Biochemist: What is the target, and where does the binder sit on it?

Structural biologist: It is a phosphoesterase from Eubacteriaceae. The binder, a nanobody, sits on a patch of strands and loops beside a helix. All structures and binding outcomes here are computed, not measured.

Biochemist: These are the sequences, each numbered sequentially rather than by an antibody scheme.

Target: MASMKRIGVVSDSHGNIMNLQNAVLAMGEVDAIFHLGDYVRDAKKINVWSKVPVYWIRGNCDMGDSEGVELAKIKIAGKTIMACHGHLFGVKQDLAPLLCRGMEEKVDAVLFGHTHHTFIGEEEGILLLNPGALIGGHYSDAPSYAIVTIDRDEIAGEIHSLNQ

Starting nanobody: QVQLVESGGGLVQPGGRLRLSCAASGFTISLYLMQWYRQSPGTERELVAAIQPLSDSTDYGDSVKGRFTISRDNAKTTVYLEMNSLKPEDTATYYCSARDPDDRYWGRGTQVTVSS

A model of the two together, with the target as the first chain:
């Protein structure tokens, strides 16, 4: 009866289309993909490799771009997911403002990027998840993506690295 | 309840133009991947055009790129397909589709016939 949903999450590709492609292919079959910004225009390429809905979020480097939104709230399989890039909430300094916004919006999960570092945690019944960045190179972590799984009344996240 | 109703199909000569409409009800179309598919007898349904949720980003099948344009009007809850420079191989039943992570909906289709 209840079907499991798998949601792909990528962020901060900064024009690295090869890493974006590798992430989309590596995540396998998913029901949707969130691209959390920097650059929102990179998300356009995802439909070459996957035919699922792609939710486009604008990052701090996407100022002036008319594509995507700064904050999205999407209901999937009875769970509410809030997605943003994070720069407007000061996520490099403190996650409390982002968590407070998630509590106000009564969400089950908050997806964010911007820091180029992976994160997964739960506070106040809210999953907080940063998939890390796809840009690679001199940035601190290996290129990575995340999978959010919704199965019955459970929502969980997993981080996956592209560099083996 | 979600409903998709296509209109605007018909008989047109090669080189002609048509505008298809997909009137949607029961949902917020900006939250859905809206697509046009087509199917000719003896073939599988093929993607013609798509417009992504929460953006104006579009994508097209190779055979229609440059000739067809998908758009949406959120206030009218309607998706359009502008078809220019029509060819006999564009003859098909055209279907509107709405997809989110949970569900996929189809319209009943509208026939486009391109013939001399």
């Amino acid at each position: 009866m209840a079907s499991m949903k798998r949601i792909g999450v990528v962020s901060d590709s900064h024009g690295n289309i090869m890493n974006l492609q590798n992430a989309v292919l590596a995540m396998g079959e998913v029901d949707a993909i969130f691209h959390l910004g920097d650059y929102v225009r990179d998300a356009k390429k995802i439909n070459v490799w996957s035919k699922v809905p792609v939710y486009w979020i604008r990052g701090n480097c996407d100022m002036g771009d008319s594509e995507g939104v700064e904050l999205a709230k999407i209901k999937i399989a009875g769970k509410t997911i809030m997605a943003c890039h994070g720069h407007l909430f000061g996520v490099k300094q403190d996650l409390a403002p982002l968590l407070c916004r998630g509590m106000e919006e009564k969400v089950d999960a908050v997806l964010f990027g911007h820091t180029h570092h992976t994160f997964i945690g739960e506070e106040e019944g809210i999953l907080l998840l940063n998939p890390g960045a796809l840009i690679g190179g001199h940035y601190s972590d290996a290129p990575s993506y995340a999978i959010v799984t919704i199965d019955r009344d459970e929502i969980a996240g997993e981080i996956h690295s592209l560099n083996q | 309840q979600v409903q998709l109703v296509e209109s605007g199909g018909g008989l047109v000569q090669p080189g002609g133009r048509l505008r298809l409409s997909c009137a949607a009800s029961g949902f917020t179309i900006s939250l859905y991947l809206m697509q046009w598919y087509r199917q000719s007898p003896g073939t599988e349904r093929e993607l013609v055009a798509a417009i992504q949720p929460l953006s104006d980003s579009t994508d097209y099948g190779d055979s229609v790129k440059g000739r067809f344009t998908i758009s949406r009007d959120n206030a009218k809850t309607t998706v359009y397909l502008e078809m220019n420079s029509l060819k006999p191989e564009d003859t098909a039943t055209y279907y509107c589709s709405a997809r989110d992570p949970d569900d996929r909906y189809w319209g009943r289709g509208t026939q486009v016939t391109v013939s001399s």

What holds them together initially?

Structural biologist: In CDR1, Leu33 rests on target Pro53. CDR2 lies along target Val54, Tyr55 and Trp56, with hydrogen bonds extending to Asn47, Glu67 and Gly68. CDR3 reaches from target Lys51 to Ile76 and Ala77. Each trial modifies the best design so far, the parent sequence.

Biochemist: If the starting design acquires p.Gln52Leu + p.Leu54Gly, which way does binding move?

Structural biologist: Sharply downward, the prediction says. Binder Gln52 hydrogen-bonds to target Asn47 and the Val54 backbone, which leucine's side chain cannot do. Glycine removes the side chain lying against target Tyr55 and Val69. Either loss could matter, but the variant has no reliable pose to inspect.

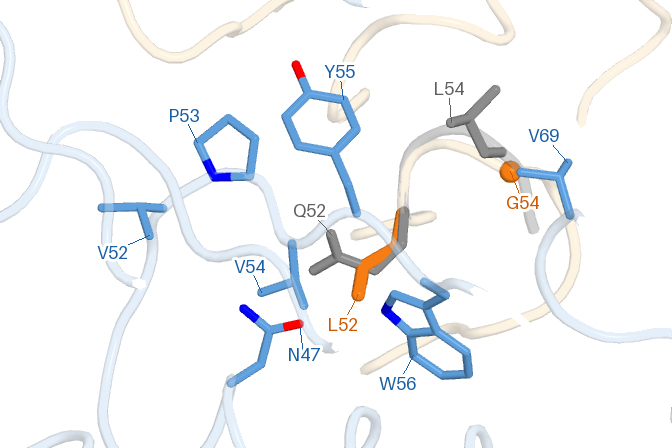
Substitutions p.Gln52Leu + p.Leu54Gly on the parent's pose, with old side chains gray, new ones orange, and target residues including Asn47, Tyr55 and Val69 blue. Here and below, any dashes link polar atoms that lie close in one sampled model; the text counts only contacts that most of the models share.

Biochemist: Is p.Leu31Tyr + p.Asp100Ser a tighter or looser binder than the parent sequence?

Structural biologist: Tighter, by prediction, and both substitutions carry forward. Binder Leu31 only grazes target Tyr55 and Ile74. Tyr31 settles against that isoleucine and hydrogen-bonds to the target Lys73 backbone, while its own backbone bonds to target Tyr55. Binder position 100 stays peripheral, so tyrosine offers the more visible explanation, though neither change is isolated.

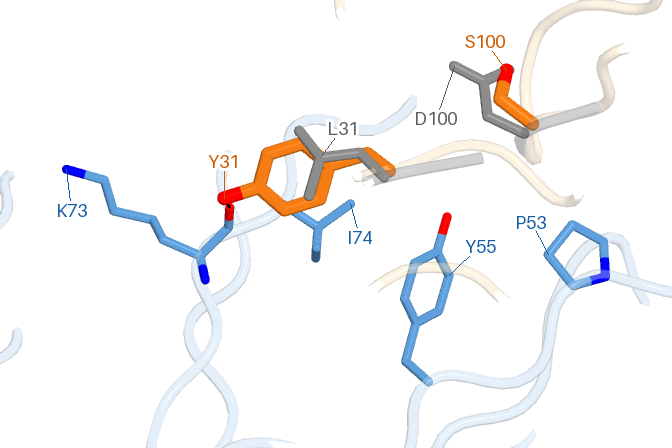
Substitutions p.Leu31Tyr + p.Asp100Ser with target Pro53, Tyr55, Lys73 and Ile74.

Biochemist: Does p.Ser57Tyr + p.Asp102Gln reduce affinity?

Structural biologist: Yes, predicted affinity falls greatly. Binder Tyr57 keeps serine's contact with target Trp56 and also engages Lys44 and Glu67. Binder Gln102 still bonds to the target Ala77 backbone but loses aspartate's contact with Ile76. That loss, or the missing negative charge, may outweigh the additions.

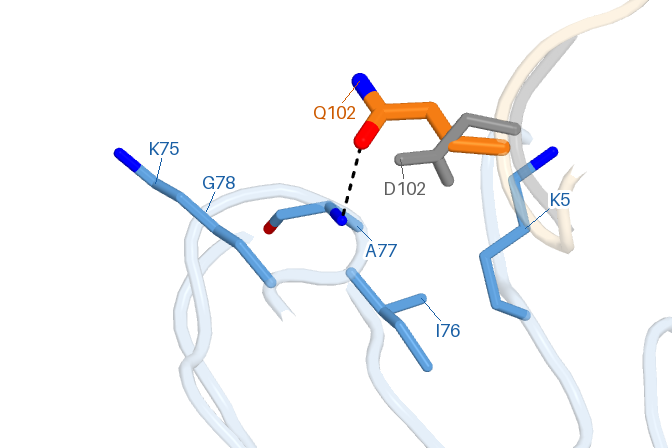
Substitution p.Asp102Gln with target Lys5, Ile76 and Ala77.

Biochemist: Predict the consequence of p.Leu33His + p.Pro53Val for target engagement.

Structural biologist: Weaker engagement is expected. Binder His33 touches target Pro53 as leucine does, but binder Val53 loses that proline and retains only target Tyr55. Binder Tyr31 also loses its hold on target Tyr55 and Ile74, suggesting that the changes disturb neighboring parts of the interface.

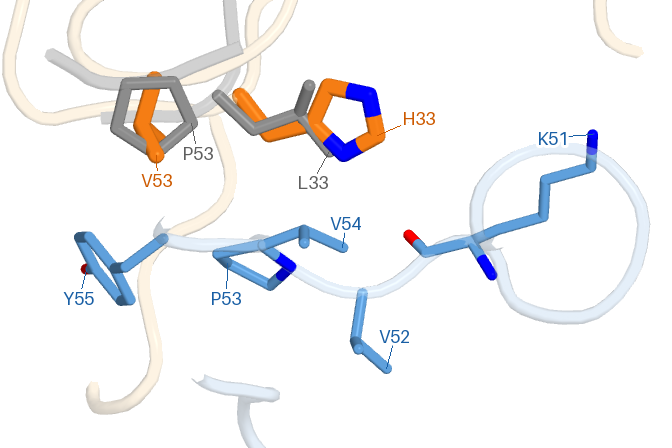
Substitutions p.Leu33His + p.Pro53Val with target Val52, Pro53 and Tyr55.

Biochemist: Does p.Leu33Met + p.Arg99Leu improve complementarity?

Structural biologist: Yes, modelled binding improves, and this becomes the parent sequence. Binder Met33 covers target Val52 as well as Pro53. Binder Leu99 keeps target Pro53 but gives up arginine's contact with Val52 and its bond to the Lys51 backbone. Two nonpolar side chains plausibly suit this small hydrophobic patch.

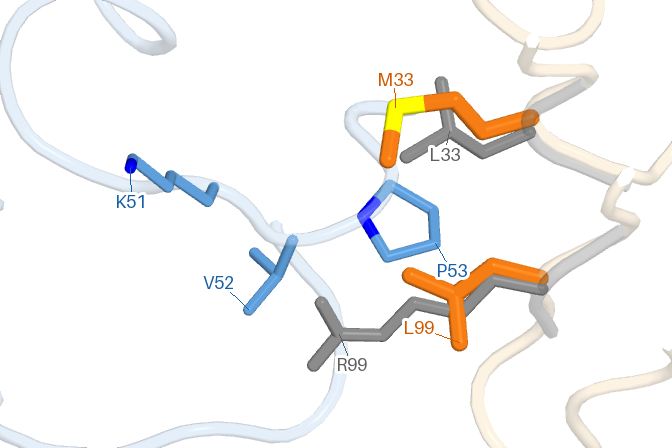
Substitutions p.Leu33Met + p.Arg99Leu with target Lys51, Val52 and Pro53.

Biochemist: Suppose it acquires p.Leu54Ile + p.Ser57Lys + p.Thr58Val + p.Asp102Trp. Where does binding go?

Structural biologist: Far downward in the prediction, with a different pose. Binder residue 54 leaves target Tyr55 and Val69 for Glu70, Leu71 and Leu88, and binder residue 102 loses its bond to target Ala77. Binder Lys57 ends up near target Arg58, where the like charges may repel.

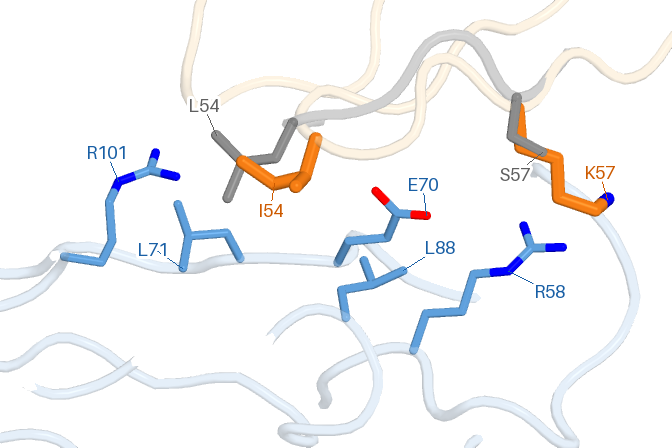
Substitutions p.Leu54Ile + p.Ser57Lys, with the old binder laid onto the new pose near target Arg58, Glu70, Leu71 and Leu88.

Biochemist: Is p.Gln52Met + p.Pro53Ala + p.Ser55Phe + p.Thr58Lys tighter or looser?

Structural biologist: Much looser, as computed. Binder Phe55 spreads over target Tyr55, Trp56, Gly68 and Val69. However, binder Met52 lacks glutamine's hydrogen bonds, and Ala53 only skims target Tyr55. Added hydrophobic surface apparently cannot make up for those losses.

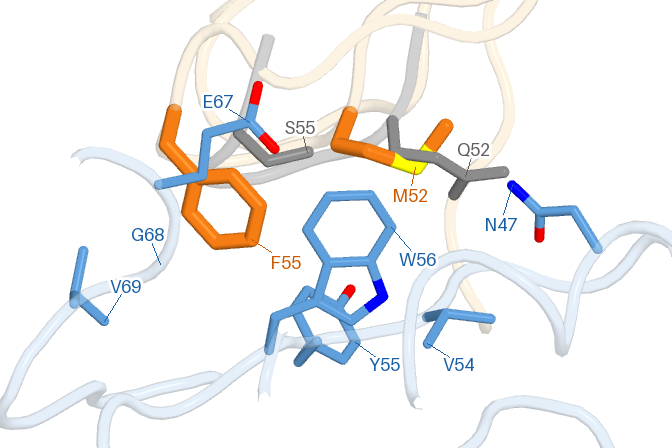
Substitutions p.Gln52Met + p.Ser55Phe with target Asn47, Tyr55, Trp56 and Val69.

Biochemist: Does p.Met33Tyr + p.Ser55Gln lower affinity?

Structural biologist: Yes, computed affinity decreases. Binder Tyr33 adds target Lys51 to methionine's contacts, while binder Gln55 keeps target Trp56 but loses serine's contact with Glu67. The longer glutamine may fit poorly there, although this trial cannot separate the two substitutions.

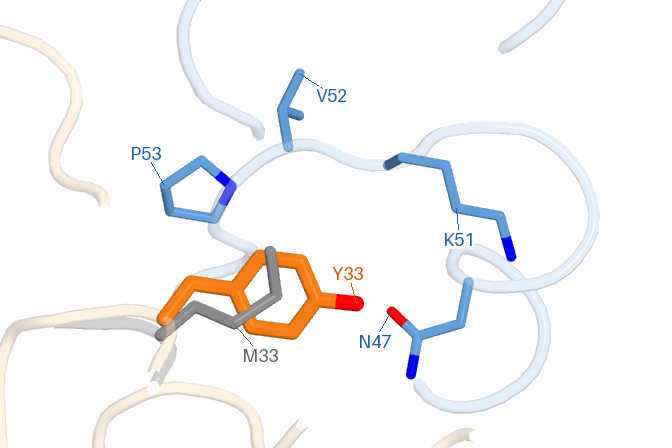
Substitution p.Met33Tyr with target Lys51, Val52 and Pro53.

Biochemist: What do you expect for engagement with p.Leu54Ile + p.Ser55Asn + p.Leu99Lys + p.Asp102Gln?

Structural biologist: Much weaker predicted engagement. No dependable pose emerges, so the new contacts are unknown. All four original residues touch the target, and lysine would put a charge where binder Leu99 meets the target's nonpolar Pro53, one possible cost among several.

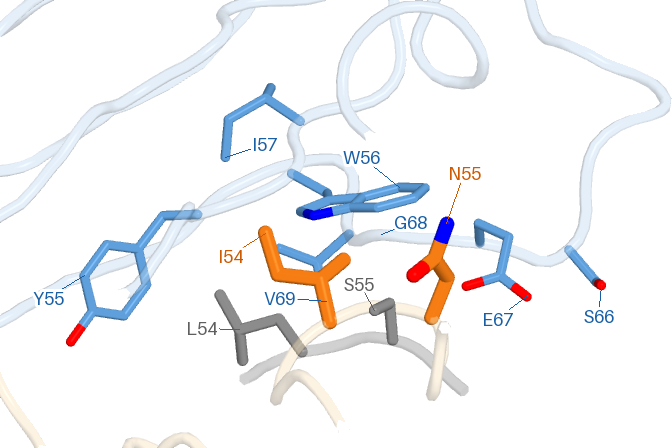
Substitutions p.Leu54Ile + p.Ser55Asn on the parent's pose, near target Tyr55, Trp56, Glu67 and Val69.

Biochemist: Does p.Gln52Phe + p.Asp56Pro + p.Ser57Val + p.Leu99Glu give a better fit?

Structural biologist: No, modelled binding worsens greatly. Binder Phe52 still touches target Asn47 and Val54, but without glutamine's hydrogen bonds. Binder positions 56 and 57 lose their backbone bonds to target Glu67, and Glu99 brings a charge against target Pro53. Polarity seems mismatched in both regions.

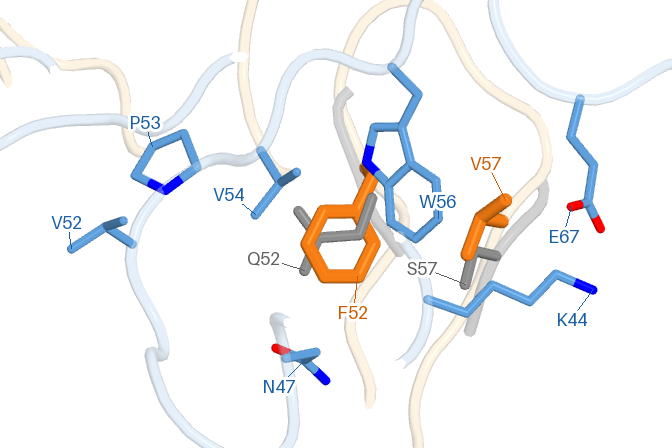
Substitutions p.Gln52Phe + p.Ser57Val with target Asn47, Val54, Trp56 and Glu67.

Biochemist: If the parent sequence takes p.Leu54Gly + p.Ser57Gly, how does binding shift?

Structural biologist: Steeply downward, by prediction. Both glycines merely brush target Trp56, and these positions lose their interactions with target Tyr55, Glu67, Gly68 and Val69. A new salt bridge from binder Asp56 to target Lys44 does not compensate. The loop probably becomes both less well packed and more flexible.

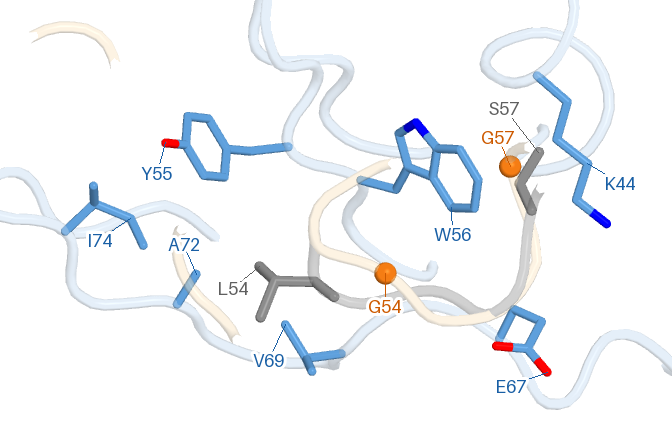
Substitutions p.Leu54Gly + p.Ser57Gly with target Lys44, Tyr55, Trp56 and Val69.

Biochemist: Does p.Tyr31Phe + p.Asp56Tyr + p.Ser57Arg + p.Leu99Ile bind more tightly or more loosely?

Structural biologist: Far more loosely, as modelled. Binder Phe31 and Ile99 preserve their predecessors' contacts. Binder Tyr56 finds no steady partner, and although Arg57 bonds to the target Lys44 backbone, both positions lose their bonds to target Glu67. That points tentatively to CDR2.

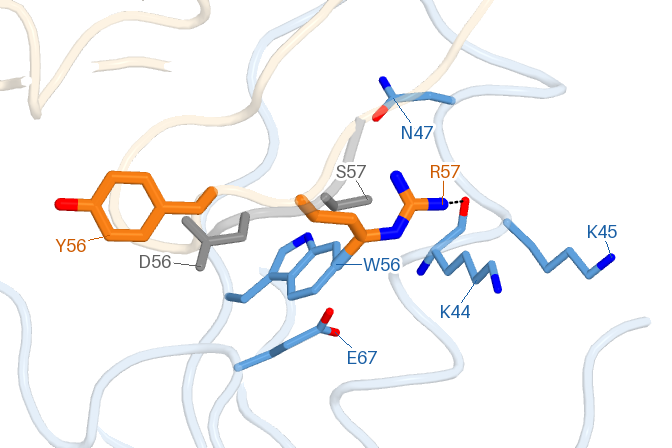
Substitutions p.Asp56Tyr + p.Ser57Arg with target Lys44, Trp56 and Glu67.

Biochemist: Does p.Tyr31Phe + p.Ser57Thr cost affinity?

Structural biologist: Yes, predicted affinity drops. Binder Phe31 retains the contacts with target Tyr55 and Ile74. Binder Thr57 keeps target Trp56, adds Lys44, and bonds to Glu67 through its side chain instead of its backbone. These contacts do not clearly explain the decline.

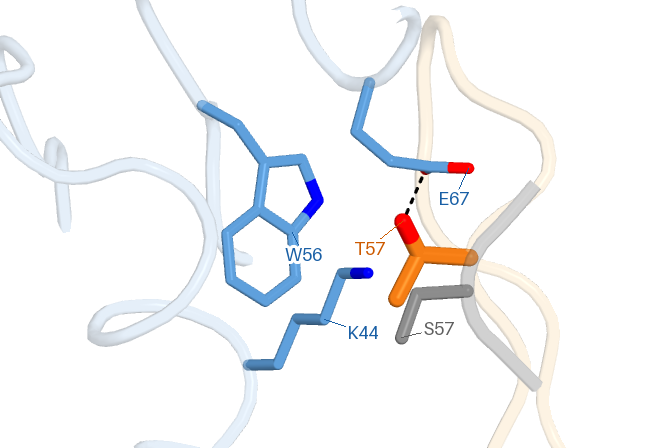
Substitution p.Ser57Thr with target Lys44, Trp56 and Glu67.

Biochemist: What follows for engagement from p.Pro53Arg + p.Thr58Asp?

Structural biologist: It is predicted to weaken greatly, with no trustworthy pose. Binder Pro53 nestles against target Pro53 and Tyr55, whereas binder Thr58 hardly reaches target Lys44. Replacing a compact, rigid ring with a long charged chain seems the likelier problem.

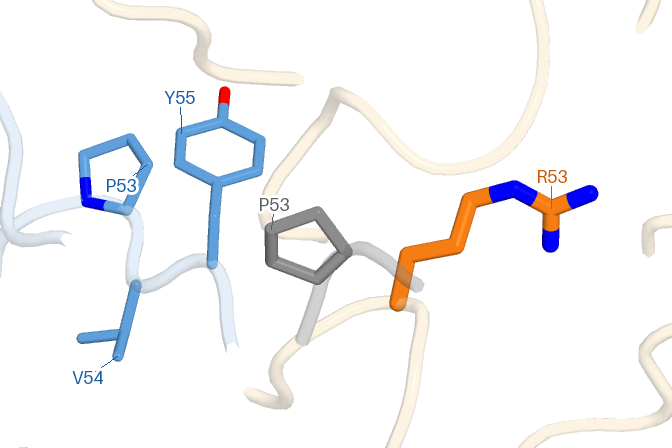
Substitution p.Pro53Arg with target Pro53, Val54 and Tyr55.

Biochemist: Is complementarity improved by p.Tyr31Phe + p.Asp56Gly?

Structural biologist: No, computed binding worsens. Binder Phe31 again keeps tyrosine's contacts. Glycine removes a negative charge near target Glu67, which might help, but the backbone bond to that glutamate also disappears. Either this or the missing tyrosine hydroxyl could be responsible.

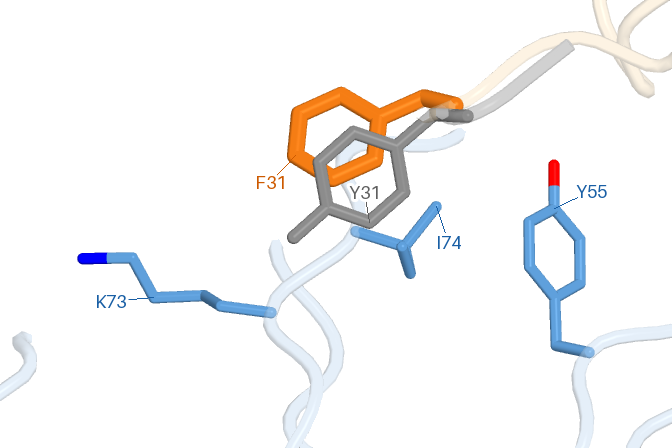
Substitution p.Tyr31Phe with target Tyr55, Lys73 and Ile74.

Biochemist: With p.Tyr31Thr + p.Met33Phe + p.Gln52Leu + p.Ser100Gly, which direction would binding take?

Structural biologist: Strongly downward, according to the prediction. Threonine offers target Ile74 less surface than tyrosine, and leucine cannot reproduce binder Gln52's bonds to target Asn47 and Val54. Without a settled pose, these remain chemical inferences.

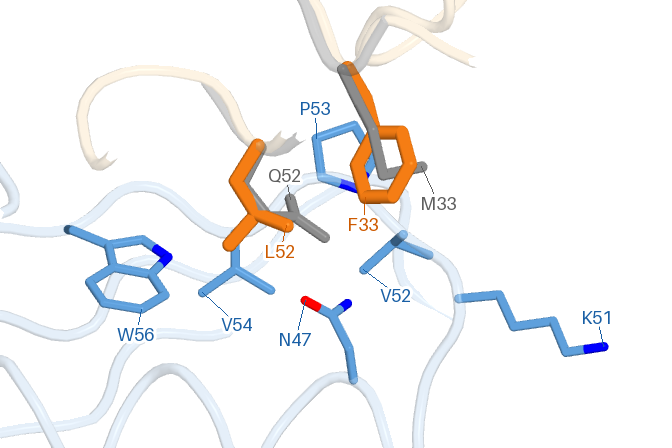
Substitutions p.Met33Phe + p.Gln52Leu on the parent's pose, near target Asn47, Val52, Pro53 and Val54.

Biochemist: Is p.Ser30Arg + p.Met33Tyr + p.Leu54Val + p.Ser57Pro tighter or looser than the parent sequence?

Structural biologist: Tighter, by prediction, and all four carry forward. Binder Tyr33 covers target Val52 and Pro53, binder Val54 keeps target Tyr55 and Val69, and binder Pro57 rests on target Trp56. Binder position 30 still has no steady partner. Binder Ser55 gains contact with target Gly68, yet backbone bonds from binder positions 31, 54 and 57 disappear, so contacts alone do not explain the gain. Proline may stiffen CDR2 in a suitable shape, but its effect is not isolated.

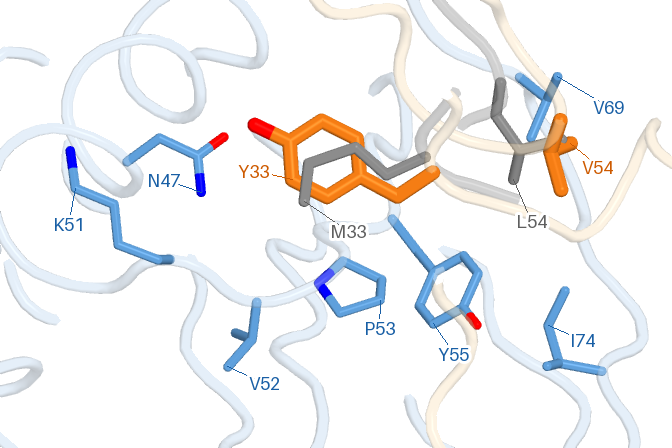
Substitutions p.Met33Tyr + p.Leu54Val with target Val52, Pro53, Tyr55 and Val69.

Biochemist: Does p.Leu99Ser + p.Ser100Tyr reduce affinity?

Structural biologist: Yes, expected affinity falls sharply, and no convincing pose remains. Serine removes the hydrophobic surface that binder Leu99 offers target Pro53. Tyrosine may also crowd a position where binder Ser100 only grazes that proline.

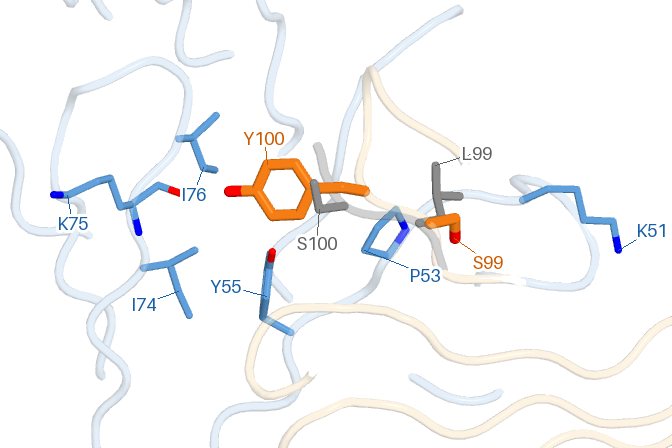
Substitutions p.Leu99Ser + p.Ser100Tyr on the parent's pose, near target Lys51, Pro53 and Tyr55.

Biochemist: Which design comes out best overall?

Structural biologist: The one carrying p.Ser30Arg + p.Leu31Tyr + p.Leu33Tyr + p.Leu54Val + p.Ser57Pro + p.Arg99Leu + p.Asp100Ser relative to the start. Its predicted binding is far better than the starting design's, and its interface is modelled with confidence.

Final nanobody: QVQLVESGGGLVQPGGRLRLSCAASGFTIRYYYMQWYRQSPGTERELVAAIQPVSDPTDYGDSVKGRFTISRDNAKTTVYLEMNSLKPEDTATYYCSALSPDDRYWGRGTQVTVSS

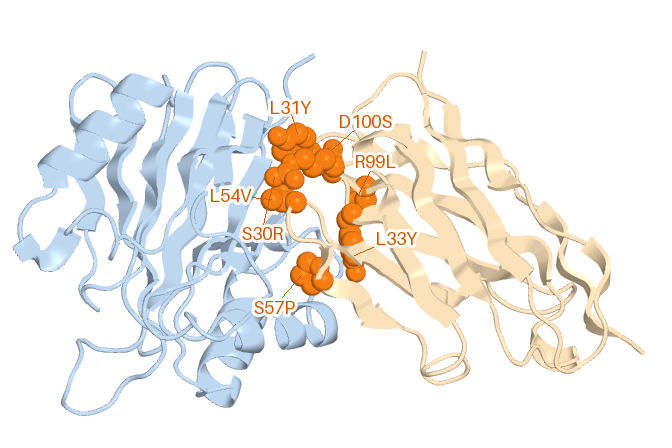
The final complex, with the target pale blue, the binder pale orange, and side chains that differ from the start as orange spheres.

Biochemist: So what does this target want from a binder?

Structural biologist: The predictions favor aromatic and nonpolar cover for its exposed hydrophobic residues: binder Tyr31 on target Ile74, and binder Tyr33 and Leu99 around target Pro53. In CDR2 they favor compact side chains, with binder Pro53 and Val54 against target Tyr55, and binder Pro57 against target Trp56.

They also favor keeping the polar anchors. Binder Gln52 bonds to target Asn47 and the Val54 backbone. Binder Pro101 and Asp102 both lie against target Ile76, bonding respectively to target Lys5 and the Ala77 backbone. Every variant replacing binder Gln52, Pro53 or Asp102 fares worse.

The changes to avoid appear to be glycines in the contacting stretch of CDR2, bulky or positive side chains at binder position 57, and charged or small polar replacements for binder Leu99. Because substitutions always come in groups, these preferences depend on context: binder Tyr33 appears in both a losing and a winning combination. Overall, the predictions favor preserving the anchors and the loop's fit over simply adding contacts.